The target was a peptidase from Streptomyces, possibly a single domain of it.

Target sequence: MSVENESSQVQSLSGDAGPTFPTAPGYRVNVRSGPGTNYPIIDSIPAGGYVTIRCQCSGTTVSGPYGTTDLWDCVGNGRFVSDAYVHTGSDGYVAPHCG

Starting binder sequence: MSLREMREYLADLEEFLQKMPLTRKIVEEYWRVLEEIMREVGFSRGEAERYRRRILRLLEEGREEEAWIVLSQLMDKMKRRLERLIEEERRRRS

In silico complex, binder last:
């Protein structure tokens, strides 16, 4: 392993790229391992949190404070949240399609 | 409670708890009903008690968000098992 692998230069720049949005005020938001409620919950974002959306894709439908949607936000490697809990200010995609 | 009433209860409880900090008092208040549903969907008494102890220990240590993750994972498993039982009941009646 080289010193360059300890640097964030190689992968984190592309992996950290993307717009950042607040999650719904007053709600904690479950983080799942895939784009759907059929995937396990692996983490939670506390109320008052933010996410960086790396990409977005369709998954299971969720109803939340921002409406009913099948849109899911990839917020990290293997980390997905339902867009129903993310205040993007847009009805459409705000990041590239996952895939 | 019927299977459908249990499903509705879990959905309502999850929505309620999603919007407030988890505390020992809240866990203890709702545990009897959660345990009843857990039995109905096939958790053993030992499994239920292990979840209860883990959640309460995390709360005692001030690790509220980790306690929430464990509780939400438990409720998620309960919901999945309930859906299977509801589907089984529907097929037997059709």
């Amino acid at each position: 392993m080289s010193v360059e692998n300890e640097s964030s230069q190689v992968q984190s720049l592309s992996g950290d790229a993307g717009p950042t949005f607040p999650t719904a005020p007053g709600y904690r938001v479950n983080v799942r391992s895939g784009p759907g409620t059929n995937y396990p919950i692996i983490d939670s974002i506390p109320a008052g949190g933010y996410v960086t959306i790396r990409c977005q894709c369709s998954g299971t439908t969720v109803s939340g404070p921002y409406g009913t949607t099948d849109l899911w936000d990839c917020v990290g490697n293997g980390r997905f949240v339902s867009d129903a809990y993310v205040h993007t200010g847009s009805d459409g995609y705000v990041a590239p399609h996952c895939g | 409670m019927s299977l459908r009433e249990m499903r509705e209860y879990l959905a309502d409880l999850e929505e309620f708890l999603q919007k407030m900090p988890l505390t020992r008092k809240i866990v203890e208040e709702y545990w009897r009903v959660l345990e009843e549903i857990m039995r109905e969907v096939g958790f053993s008494r030992g499994e239920a008690e292990r979840y209860r102890r883990r959640i309460l220990r995390l709360l005692e240590e001030g690790r509220e968000e980790e306690a929430w993750i464990v509780l939400s994972q438990l409720m998620d498993k309960m919901k999945r098992r309930l859906e299977r039982l509801i589907e089984e009941e529907r097929r037997r009646r059709s």

Every structure and binding outcome here came from a computed prediction of the interface, and none was measured.

Candidate 1 carried E65F, whose predicted effect was to leave binding about as strong as in the starting design, the first template. In binder helix 4, E65 had formed a salt bridge with target R28, hydrogen bonded to S44 and touched P46. F65 instead lay against target S44, I45 and P46, while binder W68 lost its hydrogen bond to target N30 and binder I69 left S44. The new packing may have offset these losses. E65 was retained.

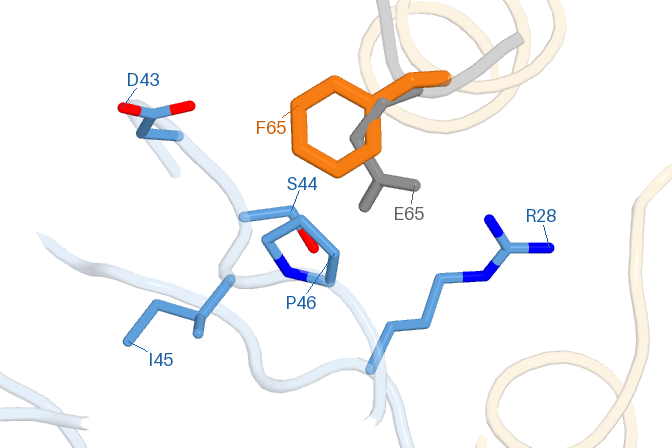
E65F beside target R28, D43, S44, I45 and P46, with the old side chain gray, the new one orange and target residues blue. Here and below, any dashes link polar atoms that lie close in one sampled model; the text counts only contacts that most of the models share.

Candidate 2 carried Q18E, and its predicted affinity stood far below the template's. Q18, in binder helix 1, had made a backbone-to-backbone hydrogen bond with target R28 and rested against R28 and Y85. The variant could not be placed reliably. Glutamate is nearly the same shape as glutamine, so the cost probably came from bringing a charge into this close contact.

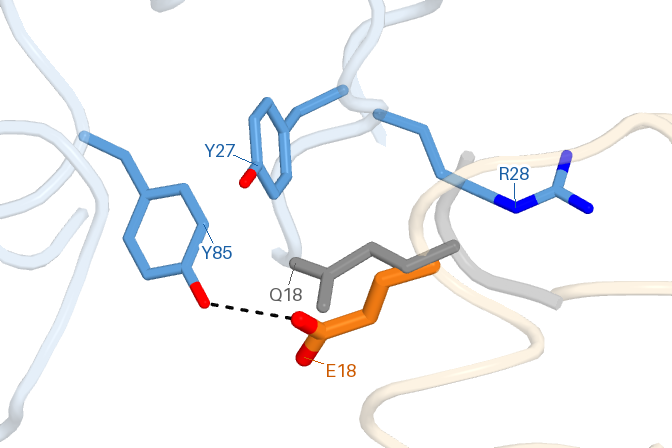
Q18E with target Y27, R28 and Y85.

Candidate 3, the L17V variant, was predicted to be a much weaker binder than the template. L17, also in helix 1, had hydrogen bonded to target R28 through its backbone, and the variant had no dependable bound structure. Valine branches close to the backbone and suits helices less well than leucine, so it may have disturbed the geometry of that bond.

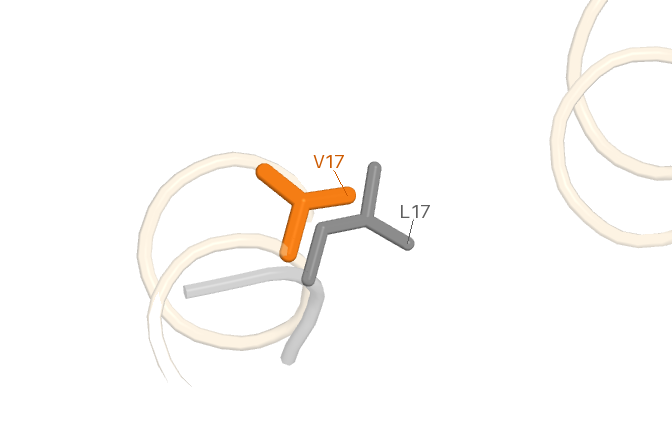
L17V, with no target residue near enough to be drawn.

In candidate 4, E64L sharply decreased the binder's computed affinity. E64, in helix 4, had formed a salt bridge with target R28, which leucine cannot do. No trustworthy complex emerged, suggesting that this charge pair helped hold the binder in place.

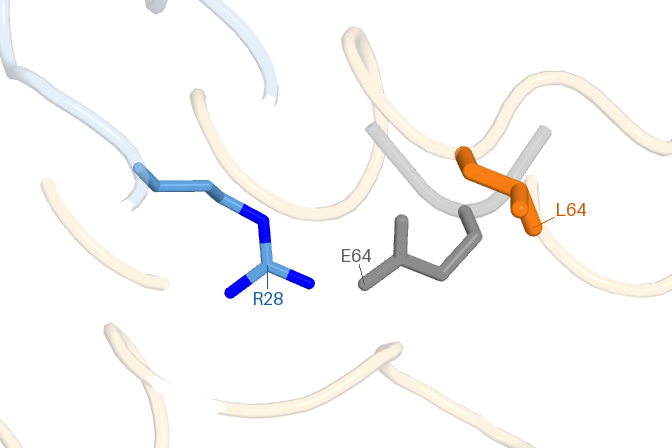
E64L with target R28.

Candidate 5, the I69A variant, seemed a far weaker binder when modelled with the target. I69, in helix 4, had rested against D43 and S44 on a target strand. The variant's placement was uncertain, but alanine's lone methyl group was probably too small to fill that space.

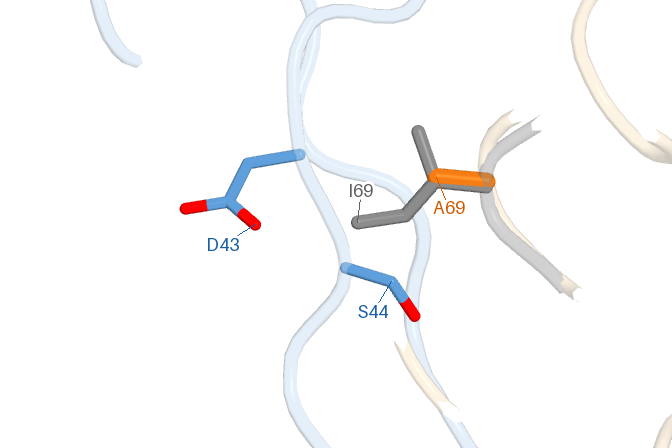
I69A laid onto the template's pose, with target D43 and S44.

With L17D and Q18W, candidate 6 was expected to bind much worse. Both original residues had held target R28 through their backbones, and no reliable binding mode was found without them. Aspartate is a poor helix former and tryptophan is bulky, so either could have disrupted this stretch. Their effects could not be separated.

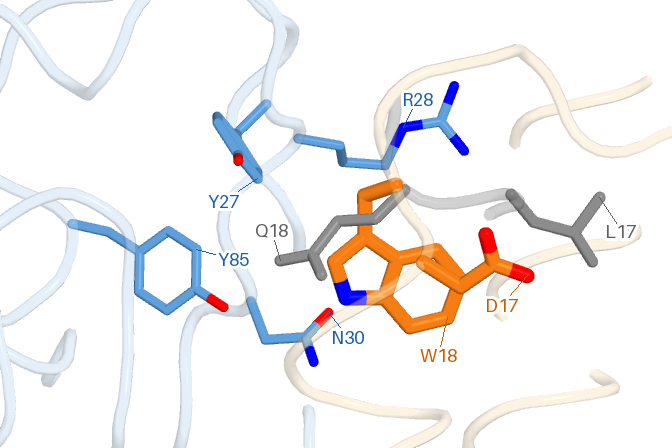
L17D and Q18W with target Y27, R28, N30 and Y85.

Candidate 7 carried R80K, which was predicted to leave binding neither stronger nor weaker. R80, in binder helix 4, had placed a positive charge close to target R32, and K80 did the same. Any repulsion presumably persisted, and the template stayed as it was.

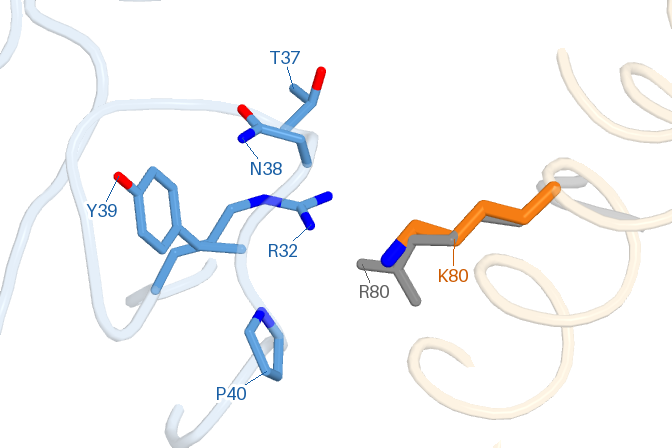
R80K with target R32, T37, N38, Y39 and P40.

Candidate 8 combined W68Y and R80L, and its predicted affinity stood far above the template's. In helix 4, W68 had lain against target R28 and hydrogen bonded to N30 and S44. Y68 kept the R28 contact and the N30 bond, and now packed against S44. L80 made no lasting contact with the target but removed the positive charge near R32. Binder E65 also drew back from target P46. A better-fitting ring, relief of repulsion or both could explain the gain. This candidate became the template.

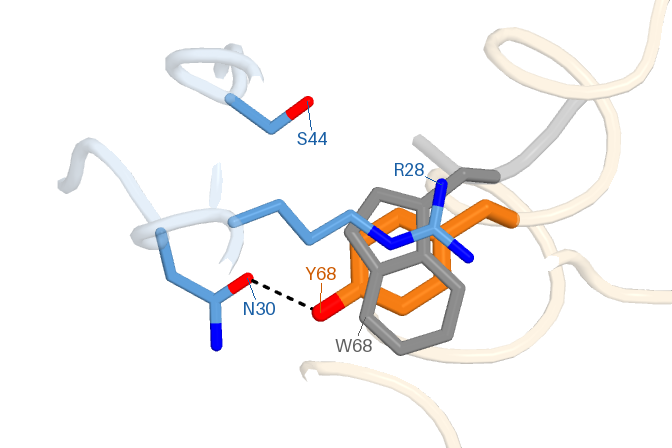
W68Y with target R28, N30 and S44.

Candidate 9, with E64Y and Q73A, was predicted to be a much weaker binder than the new template. The mutations removed the groups behind E64's salt bridge with target R28 and Q73's hydrogen bond to the backbone of target I41, both reaching from helix 4. The complex could not be modelled with confidence. The earlier E64L result made position 64 a suspect, but Q73A may also have contributed.

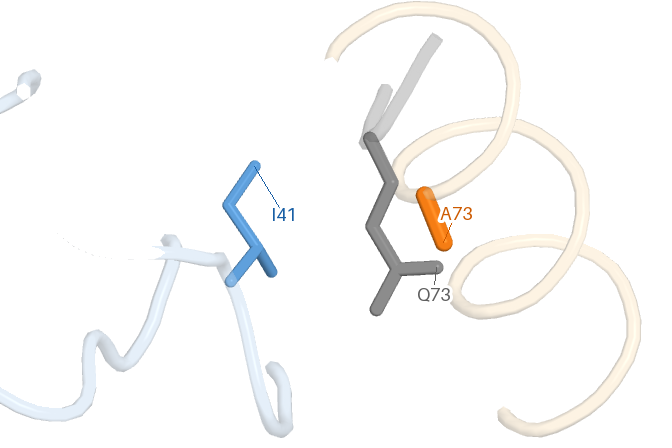
Q73A with target I41.

In candidate 10, Q18I and Y68F together greatly decreased the computed affinity. In this template, Q18 made additional hydrogen bonds to target Y85 and the R28 backbone. I18 gave these up, kept the backbone-to-backbone bond and lay against target Y27 and Y85. F68 still touched target R28 and S44 but had no hydroxyl to offer N30. With both positions changed, the drop could not be assigned to either.

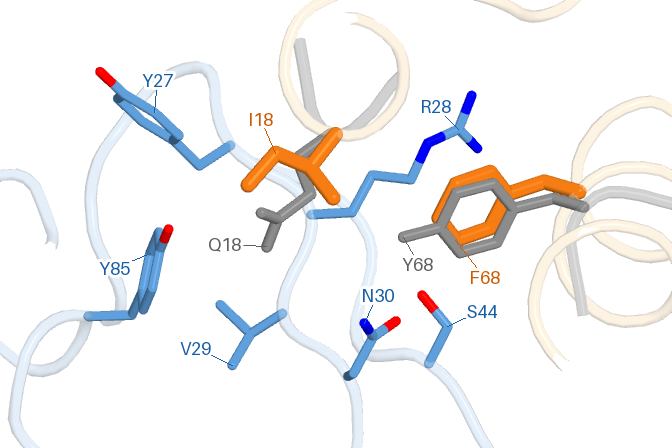
Q18I and Y68F with target Y27, R28, V29, N30, S44 and Y85.

Candidate 11, carrying Y68E and L80F, appeared far weaker in the modelled complex. Its position on the target was unreliable, so no new contacts could be read. Y68E removed the ring that had covered target R28 and S44 and presented a hydroxyl to N30. That seemed the likelier cause, as L80 had made no persistent target contact, though F80 was not tested alone.

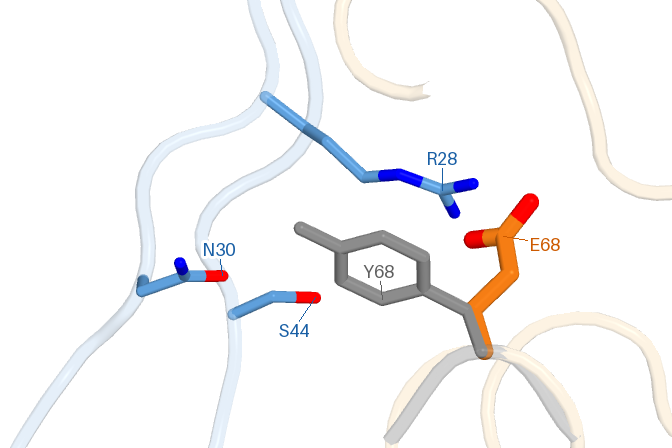
Y68E laid onto the template's pose, with target R28, N30 and S44.

With Y68F and R93K, candidate 12 was expected to bind worse. Position 93, near the binder's C-terminus, had no stable contact with the target as either arginine or lysine. F68 again kept the packing against target R28 and S44 but lost the N30 hydrogen bond, which pointed to the missing hydroxyl as the probable cause.

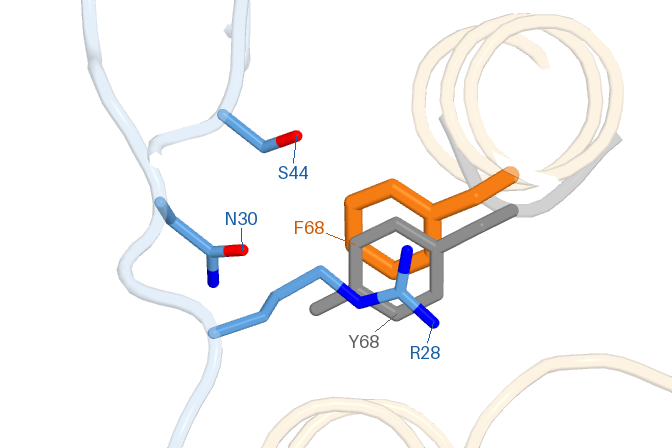
Y68F with target R28, N30 and S44.

Candidate 13 carried E65K, and its predicted effect was stronger binding. In this template, E65 no longer paired with target R28 and only grazed P46. K65 formed a salt bridge with target D43 and lay against S44. Reversing the charge apparently gave an underused side chain a partner on the target's strand. This candidate became the template, keeping Y68 and L80.

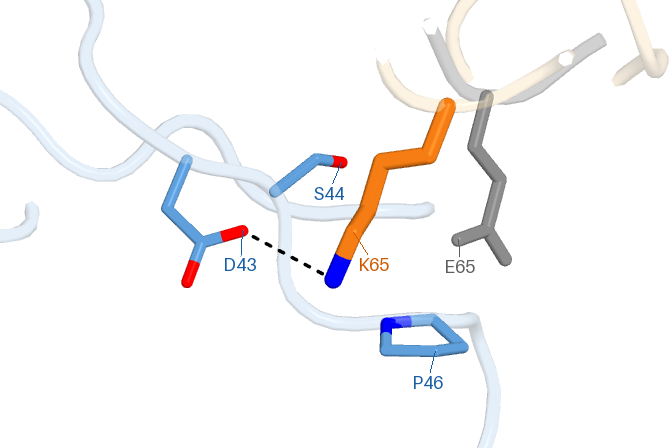
E65K with target D43, S44 and P46.

Candidate 14 carried Q73E, and its predicted affinity stood below the template's. Like Q73, E73 hydrogen bonded to the backbone of target I41, and it also touched P40 and I41. Binder E15 gained a hydrogen bond to target Y27, and binder Y68 shifted its packing from S44 to N30. These contacts did not explain the decline, though a charge may have been costly against nonpolar proline and isoleucine.

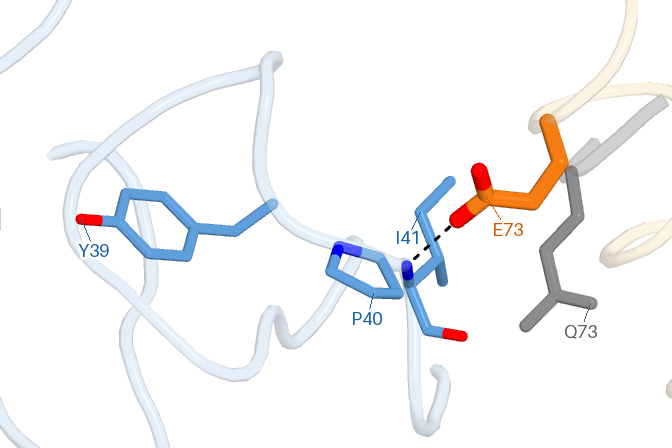
Q73E with target Y39, P40 and I41.

Candidate 15, the Y68F variant, was predicted to be a much weaker binder than the template. The ring stayed against target R28 and S44, but the N30 hydrogen bond disappeared, and binder Q18 lost its additional bond to the R28 backbone. Made alone, this mutation isolated the tyrosine hydroxyl and suggested that ring packing was not enough here. Y68 was retained.

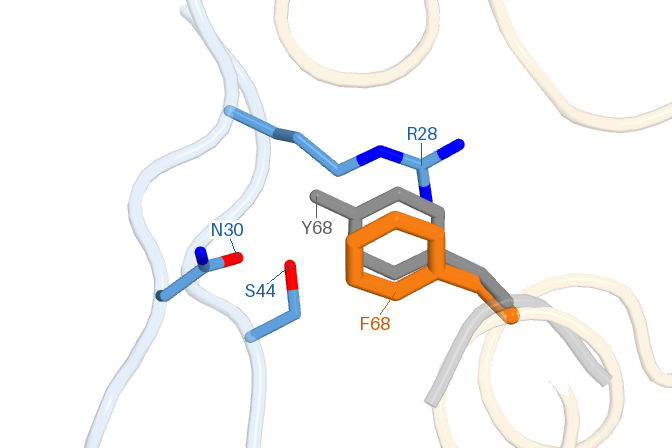
Y68F shown against target R28, N30 and S44.

In candidate 16, Q18M increased the computed affinity. M18 gave up glutamine's additional hydrogen bonds to target R28 and Y85, kept the backbone-to-backbone bond with R28, and settled against both Y27 and Y85. Binder E15 gained a hydrogen bond to Y27. A flexible, nonpolar side chain probably suited the two aromatic rings. I18 had made similar contacts, but the accompanying Y68F could have masked any benefit. This candidate became the template.

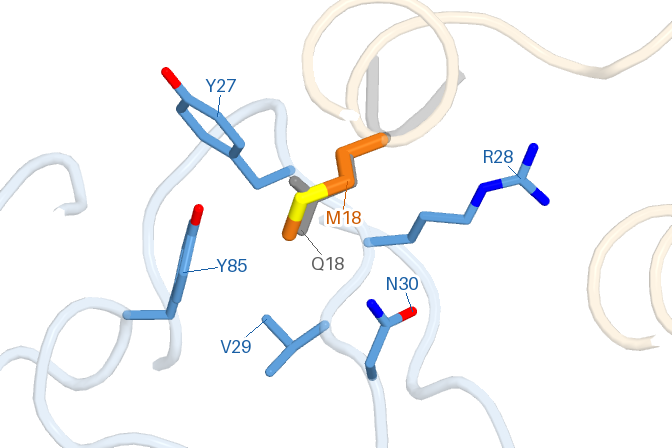
Q18M with target Y27, R28, V29, N30 and Y85.

Candidate 17, the E64Q variant, seemed a far weaker binder when modelled with the target. The salt bridge with target R28 was gone, and Q64 found no lasting contact in its place. Because glutamine keeps glutamate's size and remains polar, the negative charge itself appeared to matter, in agreement with E64L. The mutation was not kept.

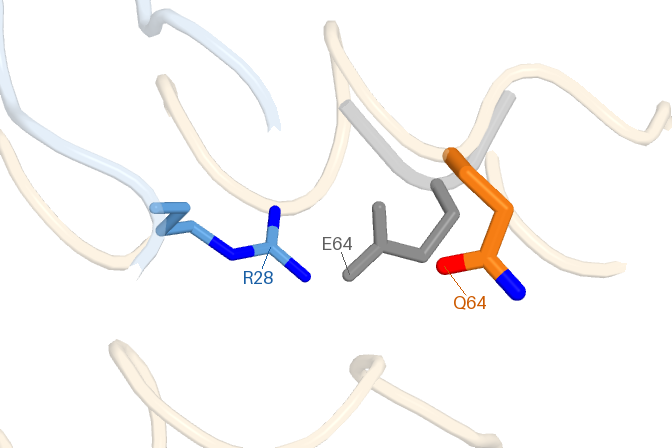
E64Q with target R28.

The best design was candidate 16, which carried Q18M, E65K, W68Y and R80L. It had a confidently modelled interface and was predicted to bind far better than the starting design.

Final binder sequence: MSLREMREYLADLEEFLMKMPLTRKIVEEYWRVLEEIMREVGFSRGEAERYRRRILRLLEEGREKEAYIVLSQLMDKMKLRLERLIEEERRRRS

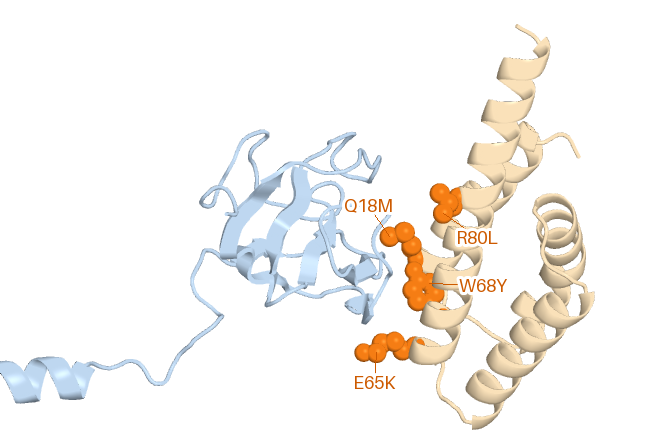
The whole final complex, with the target pale blue, the binder pale orange and the side chains that differ from the start as orange spheres.

Overall, the predictions favored a binder that surrounded target R28, with backbone hydrogen bonds from L17, M18 and M20, a negative charge at 64 and an aromatic ring at 68. Tyrosine suited position 68, where its hydroxyl reached target N30. Methionine at 18 fitted against target Y27 and Y85, and binder E15 and K19 also engaged Y27.

Along the rest of helix 4, the predictions favored lysine at 65 to pair with target D43, the bulk of isoleucine at 69 beside that same residue, and neutral glutamine at 73 for the I41 backbone. Binder D76 formed a salt bridge with target R32 but was never varied. Uncharged leucine at 80 avoided a like charge near R32, although its benefit was never separated from that of W68Y. The changes to avoid, by these predictions, were removing the charge at 64 or the hydroxyl at 68, shrinking 69 to alanine, placing valine at 17, and introducing glutamate at 18 or 73.